Engineer: What is the target, and where is the site?

Analyst: It is an ester cyclase from a Solirubrobacterales bacterium, possibly just one domain. The site spans a helical surface and neighbouring strands.

Engineer: The target sequence is: MSSTINSSIDVALRTQLDYYGEGRYDLAEEVVTADYVDHEAPPGTPAGPEGANAVLRWLRGAFNDLSYQVKDAFGDGDRVAIRLITRGTHTGEFMGKPATGRSFEMEAIHLYRIENGRVAEHWAKRDDLALAHQIGLFE

The starting binder, a nanobody, is: DVQLQESGGGLVQAGGSLRLSCAASGSLTGGNLAGWWRQAPGKEREFVARIVLGTYIRLADSVKGRFTISIDSAENTLALQMNRLKPEDTAVYYCFAQERKKYWGQGTQVTVSS

Predicted structure:
Amino acid sequence: MSSTINSSIDVALRTQLDYYGEGRYDLAEEVVTADYVDHEAPPGTPAGPEGANAVLRWLRGAFNDLSYQVKDAFGDGDRVAIRLITRGTHTGEFMGKPATGRSFEMEAIHLYRIENGRVAEHWAKRDDLALAHQIGLFE
Amino acid sequence: DVQLQESGGGLVQAGGSLRLSCAASGSLTGGNLAGWWRQAPGKEREFVARIVLGTYIRLADSVKGRFTISIDSAENTLALQMNRLKPEDTAVYYCFAQERKKYWGQGTQVTVSS
């Protein structure tokens, strides 16, 4: 039996790797829907491309070399999960701590809902404790 | 570290074909992104094609229907089949892989004459 991988996985991978992974703010309207909701974003984050760019700016403000190594991708209908390793260097303020210059890597799973060729919703589960220890947040 | 070595570039007439190859020292399919970028004189490096997890292919709009990207897992090589070449495809073509870091080959020149 062979099943065709649907285009939702391609949309999620473009969002994860080209948008977030390359810091391509200019892609926001292309990759997310107008009413996009990031369930991981701070309260008060706008919907849609404006909110996506706010999150990306915050991430890149803290870790200017943020990158992703995809380990798994699966989809079913309009839902996509991506397991990946996140890597970066603590080059700006993060969670109240000034830049330490320390590097980190942490595993994460990102879940996307795709609508009309764009991401409509995002969730993530991240090994934030590993990140925190590696950049010394508790020191 | 991953070492990447391109081959297969050269001079070709418009409408012709070329096949680029990239030998890699690390796995090209195990969760890695592998692909091709190109740079024409006086221009920024631009995306051509990529494979993620050895399965998920994306091609730049300018090459869709003309270029094909593939991985030979047994030989651990990345290939770019370029058909119906145009003078605007003239560039140095770079093999790219991303594992822990981003790795680039040294480039191979493709020149398409009218």

Analyst: Numbering is sequential along each chain, with no antibody scheme. All structures and binding effects here are computed, not measured. Mutations are in the binder, and each design is compared with the incumbent, the best so far.

Engineer: In CDR2, L53 rests against the target's V70 through A73, and in CDR3, K102 forms a salt bridge with its E22. What is the expected effect of L53R+K102L?

Analyst: Binding is expected to diminish, and no reliable pose emerges. Putting charge into a packed spot or losing the salt bridge could be responsible.

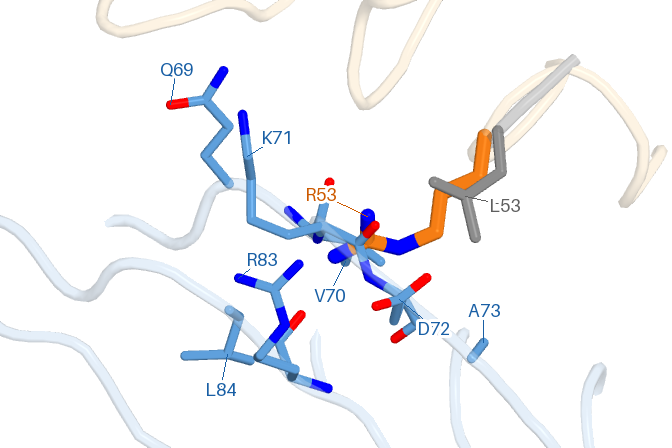
L53R overlaid on the earlier pose near target V70 through A73, with old side chains gray, new ones orange and target residues blue. Here and below, any dashes link polar atoms that lie close in one sampled model; only those that persist from model to model count as bonds in the text.

Engineer: CDR3's E99 grazes the target's Q69 and R87, while R100 lies against R87 and pairs with its E105. Does E99G+R100D show enhanced predicted affinity?

Analyst: Yes, enhanced, so it becomes the incumbent. Both new residues only brush Q69 and R87. Removing a positive charge beside R87 may outweigh losing the E105 pairing, though the glycine could also contribute.

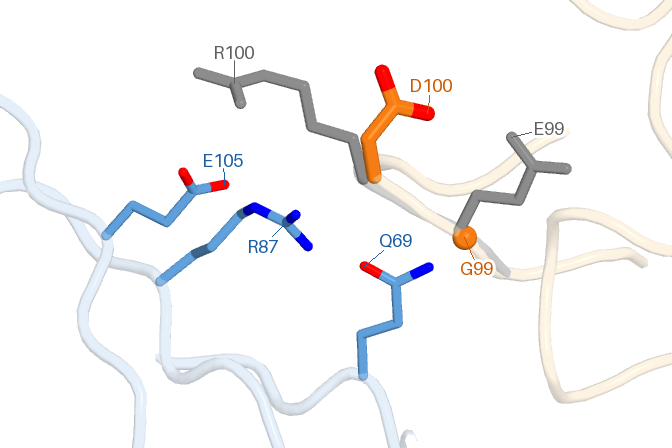
E99G+R100D with target Q69, R87 and E105.

Engineer: In CDR2, R50 forms a salt bridge with the target's D18, and Y56 covers its I9 and L13. Tell me what R50I+Y56I does to predicted affinity.

Analyst: It lowers it sharply, leaving the pose uncertain. Isoleucine supplies neither a charge nor a broad ring, so both helix contacts probably suffer.

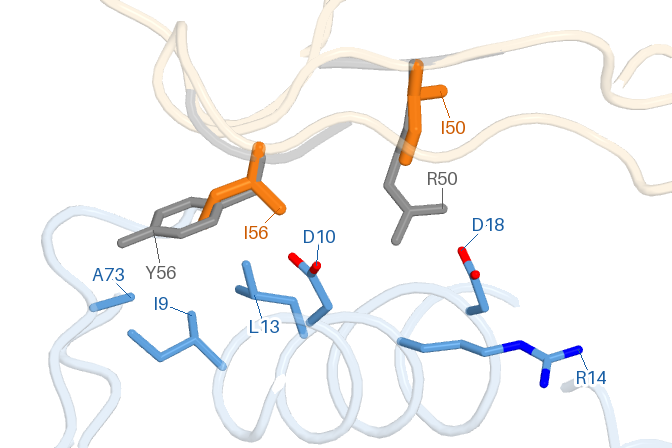
R50I+Y56I overlaid on the earlier pose near target I9, L13 and D18.

Engineer: CDR2's R58 lies against the target's like-charged R14 and pairs with its D18, while K102 pairs with its E22. How is R58D+K102N expected to affect binding?

Analyst: It should diminish greatly, and the model finds no convincing placement. Aspartate might suit R14, but it would repel D18, and neither replacement can keep the original salt bridges.

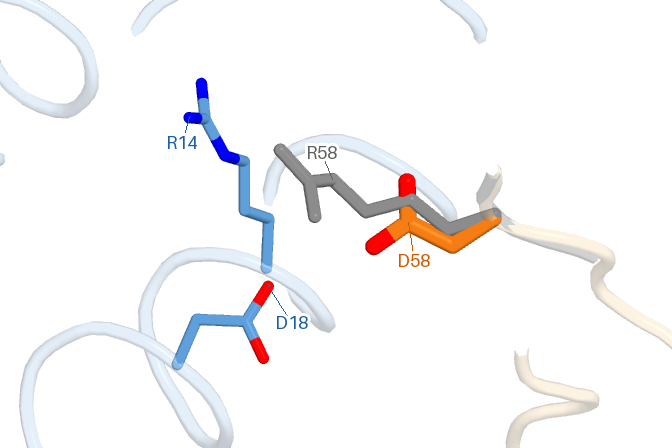
R58D overlaid on the earlier pose near target R14 and D18.

Engineer: L53 contacts the target's V70, K71 and D72, and Y56 its I9 and L13. Is L53I+Y56G predicted to improve on the incumbent?

Analyst: No, predicted affinity is far lower, with no dependable pose. Glycine would uncover the helix's hydrophobic patch, and isoleucine may fit the strand differently.

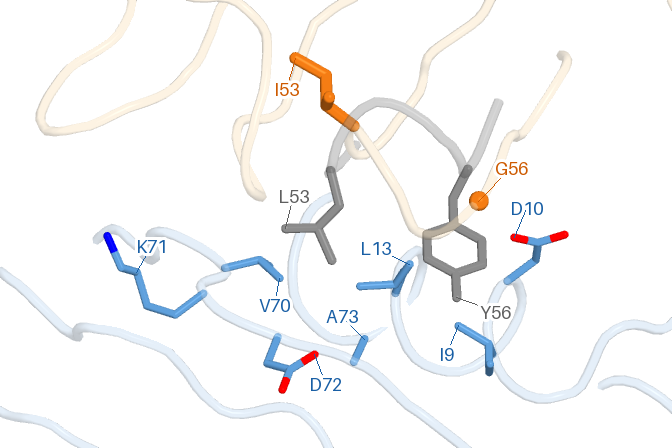
L53I+Y56G with target I9, L13 and V70 through A73.

Engineer: CDR2's V52 nestles among the target's L13, L17 and V70, with L53 along the strand. What does V52L+L53I do to modelled affinity?

Analyst: It lowers it steeply, and the pose is unresolved. Both mutations preserve hydrophobicity, which suggests that size and branching matter where helix meets strand.

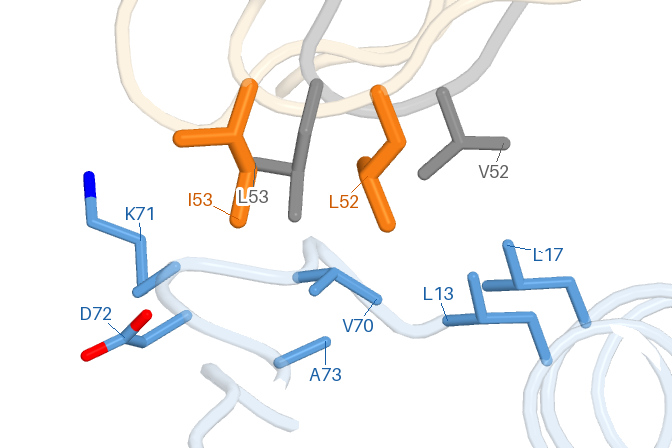
V52L+L53I with target L13, L17 and V70 through A73.

Engineer: CDR1's N32 skims the target's Q69 and V70, and R58 meets its R14 and D18. What effect is expected from N32Y+R58N?

Analyst: Diminished binding is expected. Y32 settles against the target's Q69 and K71, but N58 only grazes D10, L13 and R14. Elsewhere, binder R50 gains contact with target L17, binder Y56 hydrogen-bonds to target A73's backbone, and binder D61 nears the like-charged target E30. The lost salt bridge to D18 may outweigh the gains.

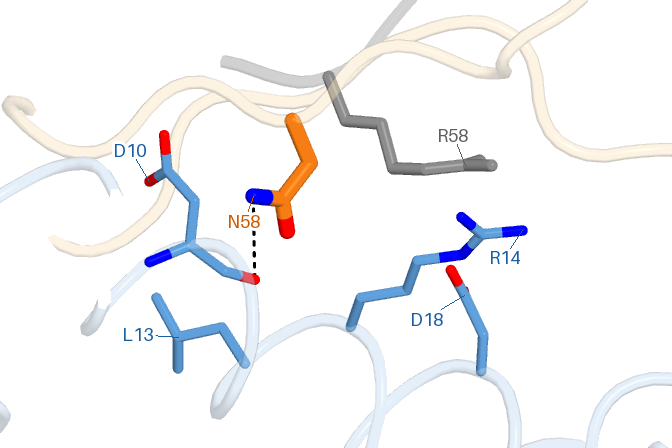
R58N with target D10, L13, R14 and D18.

Engineer: R50 pairs with the target's D18. Does R50K alone enhance predicted affinity?

Analyst: No, it diminishes it, and no trustworthy pose remains. Positive charge alone seems insufficient; arginine's reach and flat, hydrogen-bonding guanidinium group probably matter.

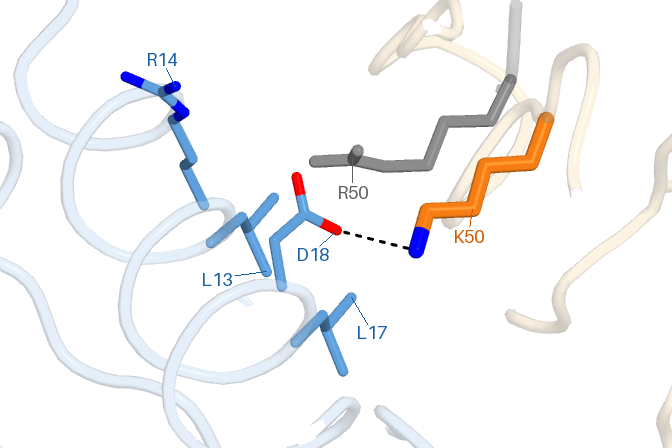
R50K with target L13, R14, L17 and D18.

Engineer: Y56 sits on the target's I9 and L13. Tell me what Y56F does to computed affinity.

Analyst: It raises it, giving a new incumbent. F56 keeps those contacts and adds the target's A73, while R58 gains a salt bridge to its D10. Without the hydroxyl, the ring probably fits this nonpolar patch better.

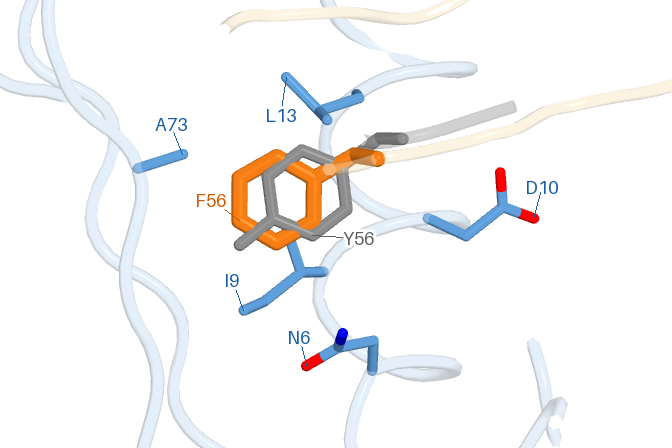
Y56F with target I9, D10, L13 and A73.

Engineer: R50 pairs with the target's D18, and V52 touches its L13 and V70. What is the expected effect of R50Y+V52L?

Analyst: Binding is expected to be much weaker, with no reliable placement. Tyrosine cannot form the salt bridge, and leucine may crowd its neighbours.

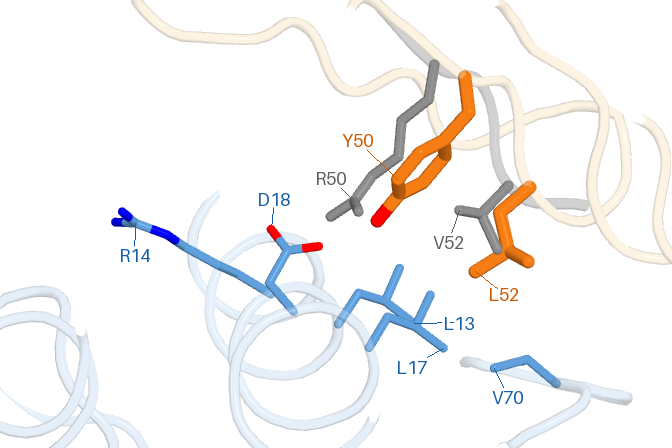
R50Y+V52L with target L13, D18 and V70.

Engineer: CDR1's G31 lightly touches the target's Q69 and V70, and V52 contacts its L13 and V70. Does G31Y+V52L enhance predicted affinity?

Analyst: No, it is greatly diminished, and the pose is uncertain. V52L recurs in poorly predicted designs, making it a suspect, but it never appears alone.

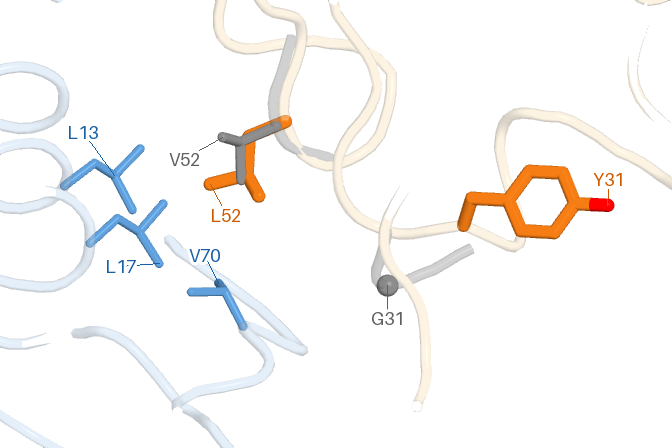
G31Y+V52L with target L13, L17 and V70.

Engineer: G31 skims the target's Q69 and V70, while A34, also in CDR1, makes no lasting contact. What does G31F+A34V do to predicted affinity?

Analyst: It raises it, and this design becomes the incumbent. Neither new side chain touches the target consistently. However, N32 now presses against the target's Q69 and V70 and hydrogen-bonds to V70's backbone, while K102 loses its E22 pairing. The mutations may reshape the loop, though their contributions cannot be separated.

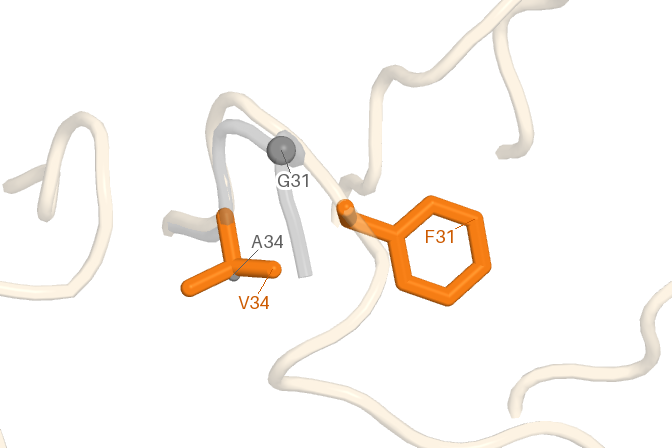
G31F+A34V with the old binder overlaid on the new pose and no target residue near enough to draw.

Engineer: R58 now pairs with the target's D10 beside R14, and D100 hydrogen-bonds to its Q69 and pairs with R87. How is R58D+D100M expected to affect binding?

Analyst: It should diminish greatly. The binder adopts a different pose, with D58 grazing the target's G44 and M100 against its D128 and L137. Losing charge pairing on both helix and strand plausibly dislodges it.

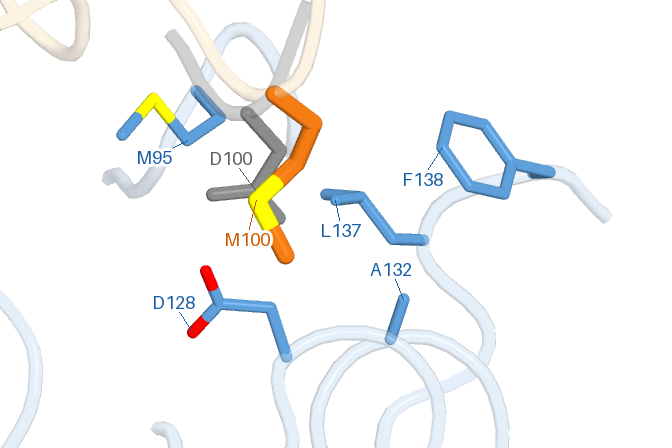
D100M near target D128 and L137, with the old binder overlaid on the new pose.

Engineer: D100 engages the target's Q69 and R87. Does D100H alone show enhanced predicted affinity?

Analyst: No, diminished. H100 hydrogen-bonds to R87, but the salt bridge and the bond to Q69 disappear. A negative side chain appears to suit this spot better.

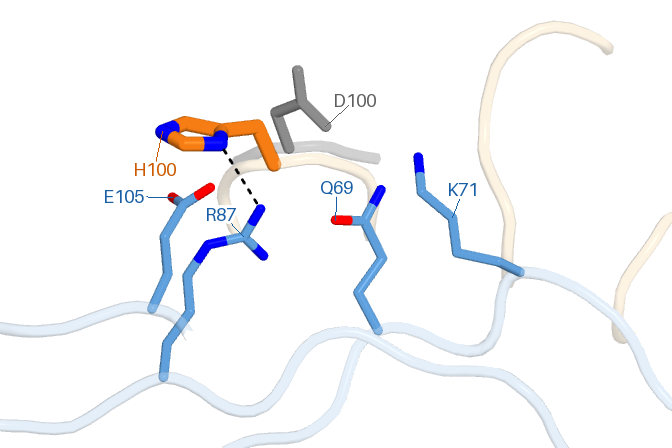
D100H with target Q69, K71, R87 and E105.

Engineer: R50 touches the target's L17 and pairs with its D18, and F56 covers its I9, L13 and A73. Tell me what R50S+F56I does to modelled affinity.

Analyst: It lowers it sharply. S50 makes no steady contact, and I56 retains only I9. R58 shifts onto the target's L13 and away from R14's charge, apparently too little compensation for the lost salt bridge and packing.

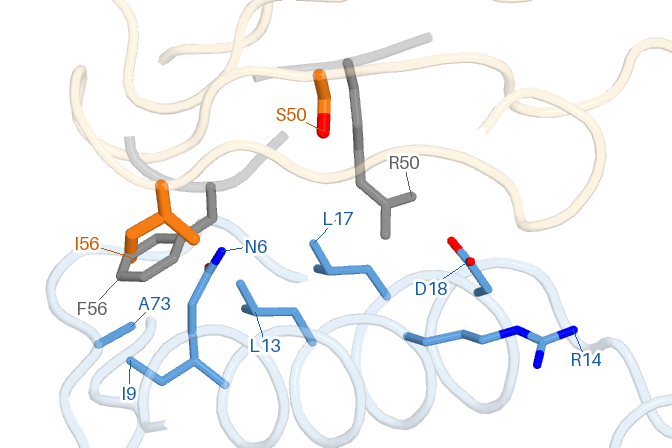
R50S+F56I with target I9, L13, L17, D18 and A73.

Engineer: Which design is best overall?

Analyst: The one carrying G31F+A34V+Y56F+E99G+R100D, predicted to bind far better than the start, with a confidently modelled interface. Its sequence is: DVQLQESGGGLVQAGGSLRLSCAASGSLTGFNLVGWWRQAPGKEREFVARIVLGTFIRLADSVKGRFTISIDSAENTLALQMNRLKPEDTAVYYCFAQGDKKYWGQGTQVTVSS

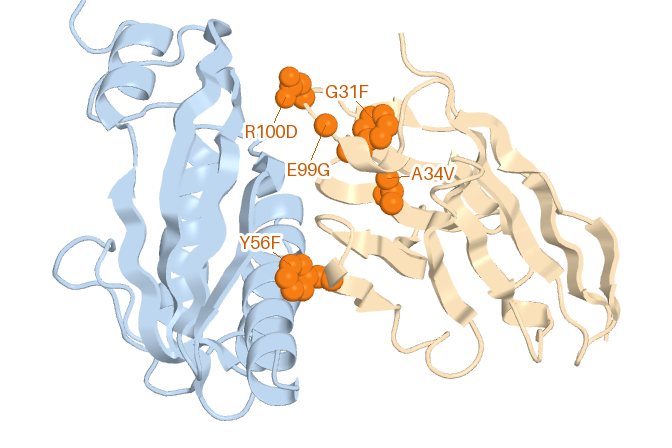
The final complex, with the target pale blue, the binder pale orange and side chains that differ from the start as orange spheres.

Engineer: What does this target want from a binder?

Analyst: The predictions favor a hydrophobic centre flanked by complementary charges. In the centre, binder V52 and L53 cover the target's L13 and V70 through A73, and phenylalanine at 56 suits its I9, L13 and A73 better than tyrosine. On the helix, they favor arginine at binder positions 50 and 58, facing the target's D18 and D10.

On the strands, they favor aspartate at binder position 100 for the target's R87 and Q69. Binder N32, Q98 and the G99 backbone supply hydrogen bonds along target Y68 through V70, while F31 and V34 may help indirectly.

The predictions argue against replacing R50, even with lysine, or giving up D100's charge. Designs that replace R58, alter V52 or L53, or remove the ring at 56 also fare worse, though those mutations always come paired with another, so individual blame remains uncertain.